Researcher: The target is the LPS assembly lipoprotein LptE from Azospirillum: MYGNLGANSIGTAELQQVEIGGIKDRYGQKLRNLLIDRFYADGRPAAPRYRLETVLTASEQKLSLQKDATATRAQLVVNAPYQLIDAATGAILFQANARSYISYNVLEQQYGALVTVENAYDRAILEISNEITTRVAAQLGRKL

The starting binder is this nanobody: EVQLVESGGGLVQAGGSLRLSCVASGIDVEKSTLAWYRQPPGNERDWVATITENLPWYADSVKGRFTVSRDNAKNTLYLQMNSLEPEDTATYYCWDNDNKIWGQGTLVTVSS

The two are predicted to dock like this:
């Protein structure tokens, strides 16, 4: 079969033309760094033709309360709406929401819960970065 | 202490409009990342819209029908809902993403 998947190659090259906007807060900065790593994996950023603007919002919800001293479960729900914007005109080329749900155990003692929540955020942000990168690459590849 | 108080919910016929308000205290709405969520009966709370630094973002299901905005003088976040459909029936919540605080919710019922 074809050894060169042109759409993937074209989408990867087009990612270098995307300026990745700042994302508020510590986990937003982590998300932005992952996006930079993925968008610029094949080289330095080109002069940007596009901007990617993303907002990271998250909520934590308890899923169960056990009557003994065992751990409870919680769910992290992360939403990252994003817009791909034409840098010259300011027009929104497309808009979507990347979403991740991560369930985790909450230890009865709160210091263990802090570490577990941080791990849940890291997993959610990784999933979200993959989703955004894949979708933006696909959108930019289709313009051909 | 941060507080968010929603109002403006009610019963409206399909195709109608409502404007929801979220009055904030303890934060500066102008500099905050704020959002609207909704919880349809028997379902999970879903993201509707977010505003930060005057940039609005919308879920696909409401894009073109809903508008999020704010009045900095009144420290109030708004959700203008037009062309309402029965599927928009839900309790609507204001969310302060910076402080992780929910409002109490306001019920919107859209009848056919």
């Amino acid at each position: 079969m074809y050894g060169n998947l042109g759409a993937n190659s074209i989408g990867t090259a087009e990612l270098q033309q995307v300026e990745i906007g700042g994302i508020k807060d510590r986990y937003g900065q982590k998300l932005r760094n992952l996006l930079i790593d993925r968008f610029y994996a094949d080289g330095r950023p080109a002069a940007p033709r596009y901007r990617l603007e993303t907002v990271l919002t998250a909520s934590e919800q308890k899923l169960s309360l056990q009557k003994d001293a065992t751990a409870t479960r919680a769910q992290l729900v992360v939403n990252a709406p994003y817009q791909l914007i034409d840098a010259a005109t300011g027009a929104i080329l497309f808009q979507a929401n990347a979403r991740s749900y991560i369930s985790y155990n909450v230890l009865e003692q709160q210091y263990g819960a802090l570490v577990t929540v941080e791990n849940a955020y890291d997993r959610a942000i990784l999933e979200i970065s993959n989703e955004i990168t894949t979708r933006v690459a696909a959108q930019l590849g289709r313009k051909l | 202490e941060v507080q968010l108080v929603e109002s403006g919910g009610g019963l409206v016929q399909a195709g109608g409009s409502l404007r929801l308000s979220c009055v904030a205290s303890g934060i500066d709405v102008e500099k905050s990342t704020l959002a609207w969520y909704r919880q349809p009966p028997g379902n999970e709370r879903d993201w509707v819209a977010t505003i930060t630094e005057n940039l609005p973002w919308y879920a696909d299901s409401v894009k073109g029908r809903f508008t999020v905005s704010r009045d900095n003088a009144k420290n109030t976040l708004y959700l203008q809902m037009n062309s309402l459909e029965p599927e928009d029936t839900a309790t609507y919540y204001c969310w302060d993403n910076d402080n992780k605080i929910w409002g109490q919710g306001t019920l919107v019922t859209v009848s056919s």

How does it sit on the target?

Modeller: It lies mainly against the target's strands. With each chain numbered sequentially, not by an antibody scheme, binder Trp57 in CDR2 rests on target Glu53, Val55, Pro81, Tyr82 and Gln83. In CDR3, binder Asn97 hydrogen-bonds to the backbone of target Leu56 and Ala58, and in CDR1, Thr33 bonds to target Lys24. From the framework, Tyr37 hydrogen-bonds to target Thr57, and Trp47 covers target Asn79, Pro81 and Asn97. All structures and outcomes here are computed, not measured.

Researcher: Binder Tyr58 in CDR2 grazes target Gln95. How does predicted affinity change with histidine in place of Tyr58?

Modeller: Predicted affinity holds about steady, so the starting design remains the parent, the best design so far. The histidine makes no stable contact, and there is probably little to lose at this side chain.

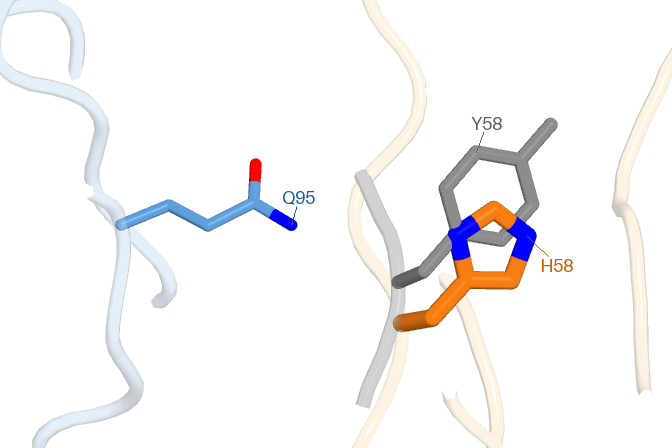
Histidine (orange) in place of binder Tyr58 (gray), with target Gln95 in blue. Only one of the repeated predictions is pictured each time, with dashes for its possible hydrogen bonds; the text goes by what most predictions agree on, which may be fewer bonds.

Researcher: Binder Thr50 in CDR2 lightly touches target Val55 and Thr57. Does asparagine in place of Thr50 reduce binding?

Modeller: Yes, it reduces predicted binding. The variant cannot be placed reliably, so I can only infer that a longer, more polar side chain fits poorly beside the valine.

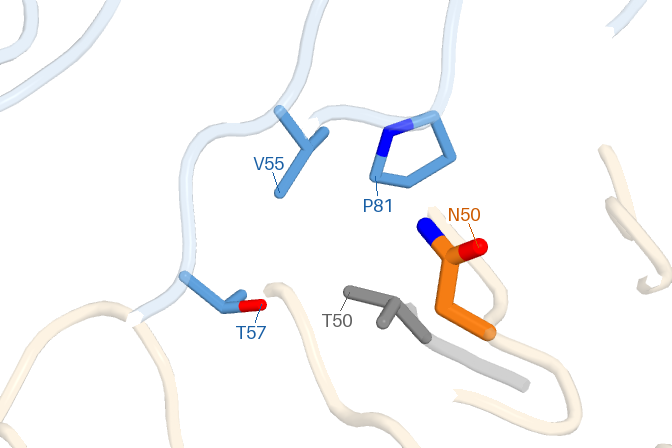
Asparagine in place of binder Thr50, with target Val55, Thr57 and Pro81.

Researcher: Binder Trp57 covers the patch around target Pro81, and binder Asn97 bonds to the target's backbone. Is leucine in place of Trp57, with threonine in place of Asn97, favourable or unfavourable?

Modeller: Strongly unfavourable in the prediction, and no dependable pose emerges. The pair may sacrifice both ring packing and hydrogen bonds, but their shares of the loss cannot be separated.

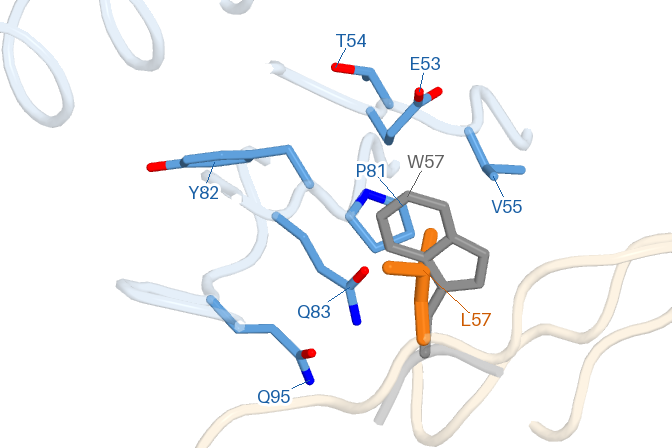
Leucine in place of binder Trp57, with target Glu53, Val55, Pro81, Tyr82 and Gln83.

Researcher: Binder Asn97 also leans on target Thr57, between its bonding partners Leu56 and Ala58. Is lysine in place of Asn97 expected to enhance or reduce affinity?

Modeller: It is expected to reduce it greatly, and the binding position becomes uncertain. An amide can both donate and accept hydrogen bonds along a strand, which the long, donor-only lysine probably cannot mimic.

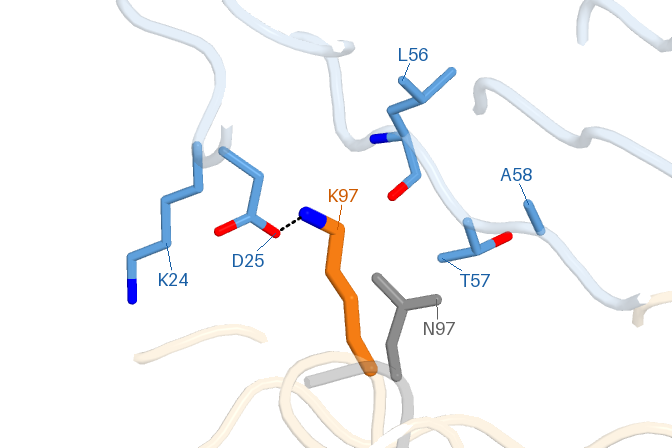
Lysine in place of binder Asn97, with target Lys24, Asp25, Leu56, Thr57 and Ala58.

Researcher: Binder Pro56 in CDR2 just reaches target Gln83. Does asparagine in place of Pro56 give the target a stronger partner than the parent?

Modeller: Yes, a stronger predicted partner, and this variant becomes the parent. The new residue's backbone hydrogen-bonds to target Gln83, while binder Thr50 settles against target Val55 and binder Leu55 against target Glu53. Proline restricts the backbone and lacks an amide hydrogen, so removing it plausibly lets the loop fit more closely.

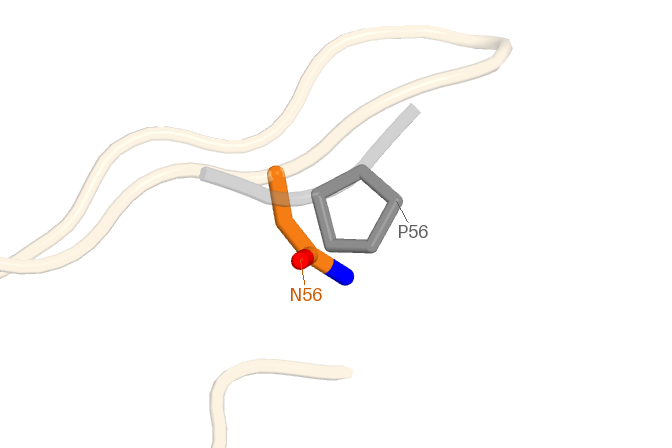
Asparagine in place of binder Pro56, with no target residue near enough to draw.

Researcher: In this parent, binder Asn97 still bonds to the backbone of target Leu56 and Ala58. Could tyrosine in place of Asn97 weaken the interaction?

Modeller: Yes, it is predicted to weaken it severely. There is no trustworthy pose, but a bulky ring seems unlikely to reproduce the small amide's bonds.

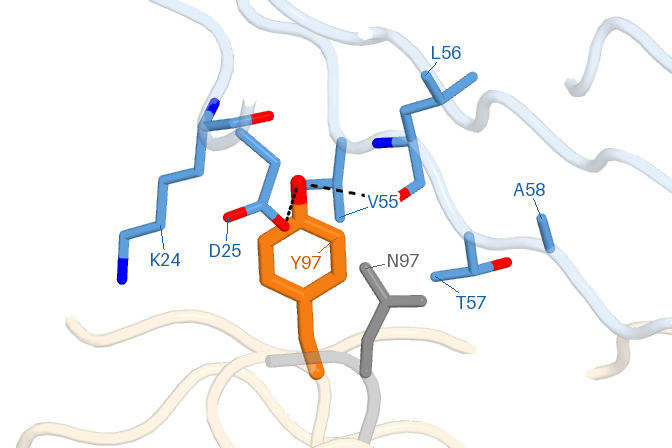
Tyrosine in place of binder Asn97, with target Val55, Leu56, Thr57 and Ala58.

Researcher: Beside that backbone-bonding asparagine, binder Asp98 lies against target Lys24 in a salt bridge, close to the like charge of target Asp25. What happens with arginine in place of Asn97 and tyrosine in place of Asp98?

Modeller: Predicted affinity falls steeply, and the variant finds no clear placement. Losing the backbone bonds and salt bridge may outweigh any relief from repulsion, though neither swap is isolated.

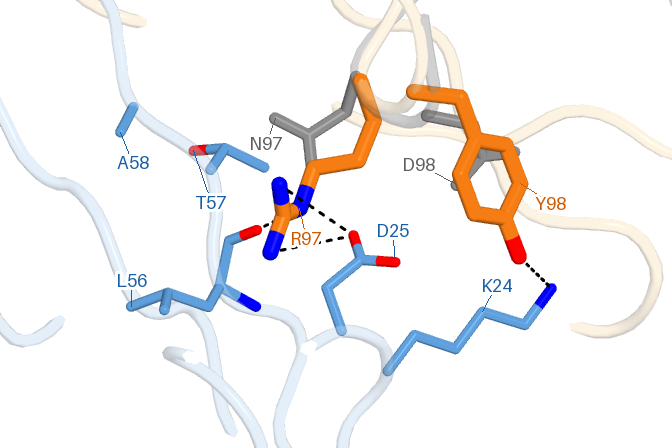
Arginine and tyrosine in place of binder Asn97 and Asp98, with target Lys24, Asp25, Leu56 and Ala58.

Researcher: Binder Thr50 now sits against target Val55. Does arginine in place of Thr50 reduce binding?

Modeller: Yes, modelled binding drops sharply, with no reliable pose. Taken with the asparagine result, this suggests a spot poorly suited to longer polar or charged groups.

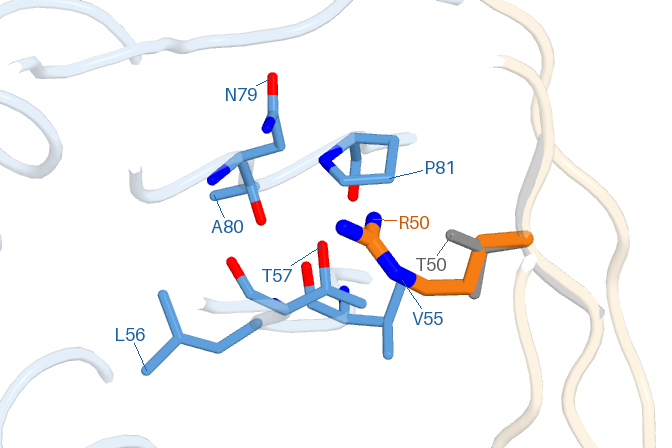
Arginine in place of binder Thr50, laid onto the parent's pose, with target Val55, Thr57, Asn79 and Pro81.

Researcher: Binder Asn56 bonds through its backbone to target Gln83, and binder Trp57 spans target Glu53, Val55, Pro81, Tyr82, Gln83 and Gln95. Is threonine in place of Asn56, with phenylalanine in place of Trp57, favourable or unfavourable?

Modeller: Strongly favourable in the prediction, and both swaps enter the parent. The backbone bond persists, and phenylalanine keeps every partner except Glu53. The smaller ring may fit more snugly, or the branched threonine may steady an extended backbone. The contacts alone do not explain the gain, and neither swap can claim it.

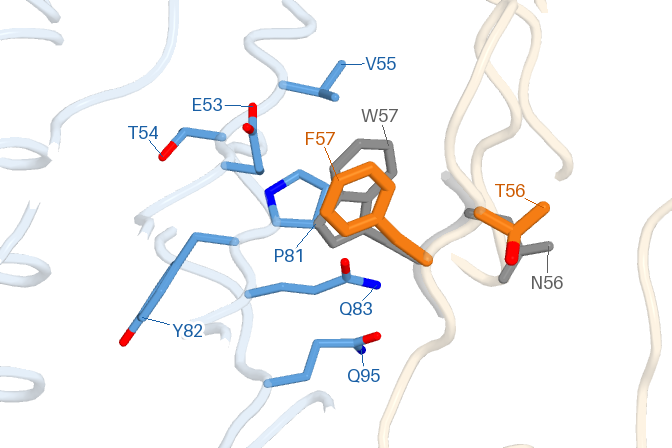
Threonine and phenylalanine in place of binder Asn56 and Trp57, with target Val55, Pro81, Tyr82, Gln83 and Gln95.

Researcher: Binder Leu55 in CDR2 rests on target Glu53. Is threonine in place of Leu55 expected to enhance or reduce affinity?

Modeller: It is expected to reduce it greatly. Threonine trades that packing for a hydrogen bond to target Gln83, and binder Asp98 is no longer close to target Asp25. A new bond and less repulsion sound helpful, but leucine's larger nonpolar surface apparently matters more.

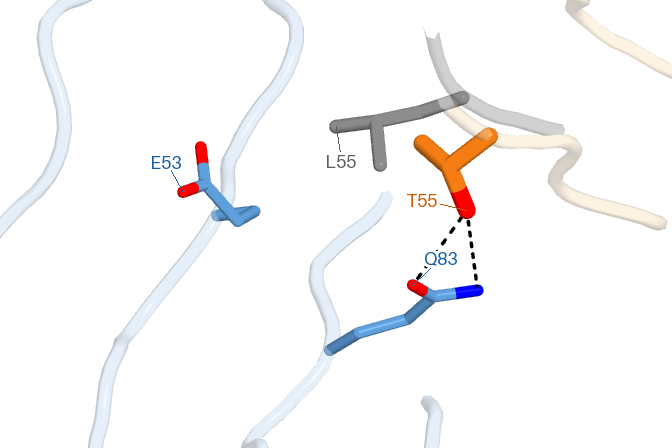
Threonine in place of binder Leu55, with target Glu53 and Gln83.

Researcher: Binder Phe57 covers target Val55, Pro81, Tyr82, Gln83 and Gln95, and binder Asp98 pairs with target Lys24. Does valine in place of Phe57, with threonine in place of Asp98, make a stronger partner?

Modeller: No, it is predicted to make a far weaker one. Valine misses target Val55 and Tyr82, threonine holds no lasting contact, and binder Tyr58 loses its backbone bond to target Gln95. Binder Lys31 gains a backbone bond to target Lys24, and binder Thr50 and Leu55 gain packing against target Pro81 and Val55 respectively. These seemingly cannot make up for the ring and salt bridge together.

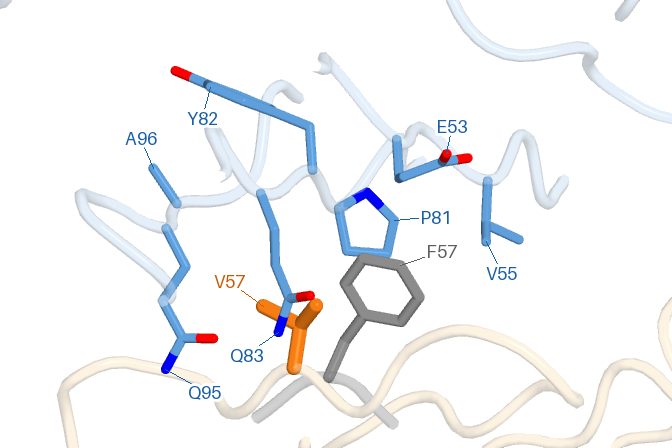
Valine in place of binder Phe57, with target Val55, Pro81, Tyr82, Gln83 and Gln95.

Researcher: Could histidine in place of binder Phe57, over that same patch, weaken the interaction?

Modeller: Yes, the modelled interaction is far weaker. Histidine rests only on target Pro81, and the backbone bonds from binder Thr56 and Tyr58 to target Gln83 and Gln95 disappear. A smaller, polar ring probably fails to hold the loop in position.

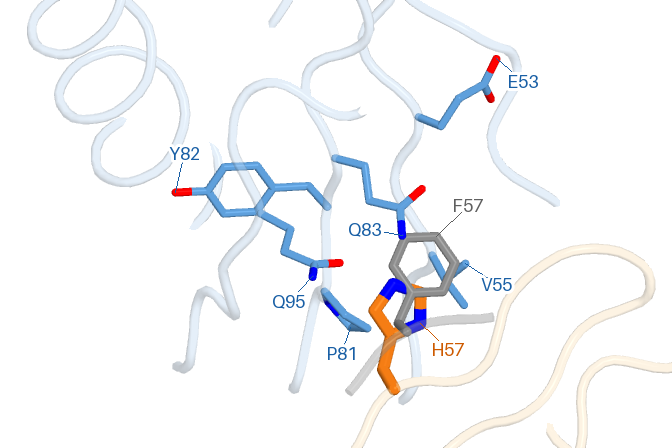
Histidine in place of binder Phe57, with target Val55, Pro81, Tyr82, Gln83 and Gln95.

Researcher: Binder Trp95 in CDR3 lies against target Ser59. What does histidine in place of Trp95 do to predicted affinity?

Modeller: It stays about level, and the parent is kept. Histidine only brushes target Ala58, so the large ring's contact with the small serine probably contributes little.

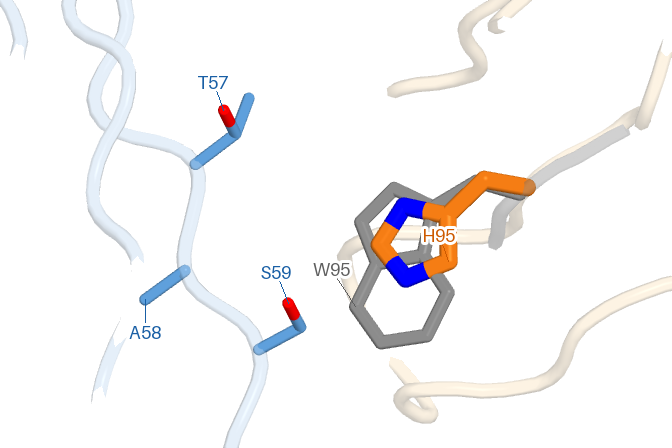
Histidine in place of binder Trp95, with target Thr57, Ala58 and Ser59.

Researcher: Binder Thr56 makes a backbone bond to target Gln83. Does glutamine in place of Thr56 reduce binding?

Modeller: No, predicted binding holds, and the parent keeps threonine. Glutamine makes the same bond, which suggests that the backbone matters more here than threonine's branching.

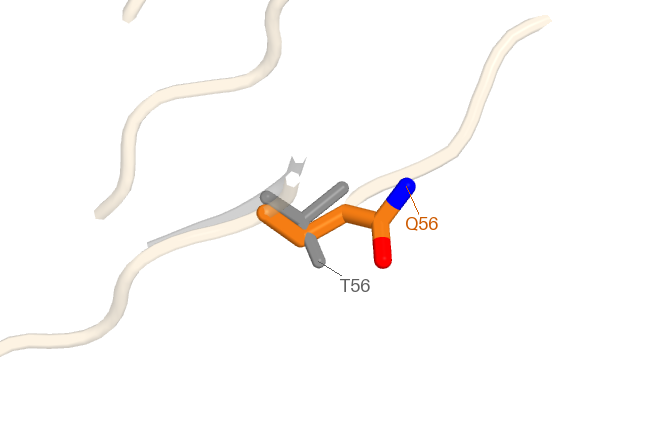
Glutamine in place of binder Thr56, with no target residue near enough to draw.

Researcher: Binder Phe57 covers the patch around target Pro81, including Tyr82 and Gln83. Is leucine in place of Phe57 favourable or unfavourable?

Modeller: Unfavourable for predicted binding. Leucine keeps target Val55, Pro81 and Gln95 but loses Tyr82 and Gln83. Binder Thr50 gains contact with target Thr57, while binder Thr56 and Tyr58 lose their backbone bonds. Being nonpolar seems insufficient without the broad, flat ring.

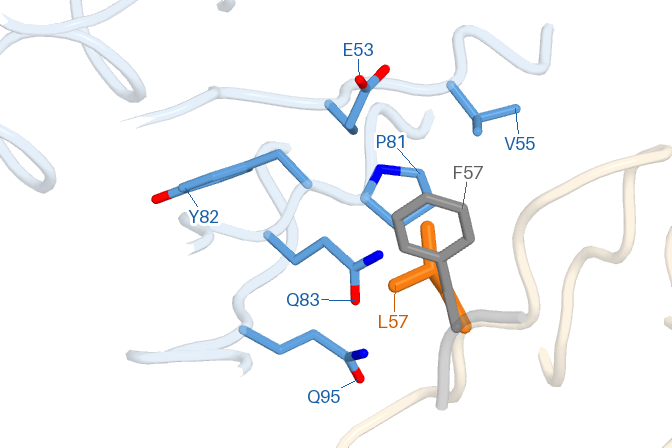
Leucine in place of binder Phe57, with target Val55, Pro81, Tyr82, Gln83 and Gln95.

Researcher: Binder Thr52 in CDR2 sits against target Val55. Is alanine in place of Thr52 expected to enhance or reduce affinity?

Modeller: It is expected to enhance it, and this variant becomes the parent. Alanine touches the same valine, so the contacts do not explain the gain. A lone methyl group may suit that nonpolar neighbour better than a side chain carrying a hydroxyl.

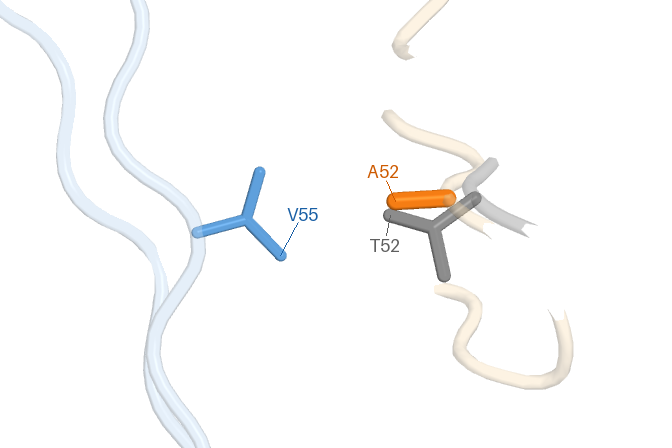
Alanine in place of binder Thr52, with target Val55.

Researcher: Which design comes out best overall?

Modeller: The one with alanine in place of Thr52, threonine in place of Pro56 and phenylalanine in place of Trp57. It is predicted to bind far better than the start, with a confidently modelled interface.

Its sequence is: EVQLVESGGGLVQAGGSLRLSCVASGIDVEKSTLAWYRQPPGNERDWVATIAENLTFYADSVKGRFTVSRDNAKNTLYLQMNSLEPEDTATYYCWDNDNKIWGQGTLVTVSS

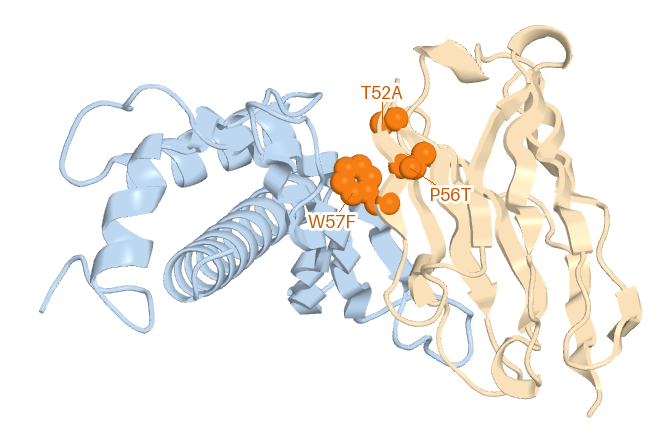
The whole final complex, with the target pale blue, the binder pale orange and the side chains that differ from the start as orange spheres.

Researcher: What does this target want from a binder?

Modeller: The predictions favour a CDR2 fitted closely to the patch around target Val55 and Pro81. At binder position 57 they prefer phenylalanine's flat, nonpolar ring, flanked by backbone bonds from positions 56 and 58 to target Gln83 and Gln95. Threonine and glutamine serve about equally at 56. They also favour compact side chains against target Val55, namely binder Thr50 and Ala52, and leucine at binder position 55 against target Glu53.

In CDR3, they favour the amide of binder Asn97 facing the backbone of target Leu56 and Ala58, since every variant replacing it fares far worse. The best design also retains the salt bridge from binder Asp98 to target Lys24 and the framework contacts of Tyr37 and Trp47, though no variant isolates their worth. Binder positions 58 and 95 tolerate histidine.

On the binder, the predictions argue against longer polar side chains at 50, threonine at 55, proline at 56, histidine or leucine at 57, and long or bulky residues at 97.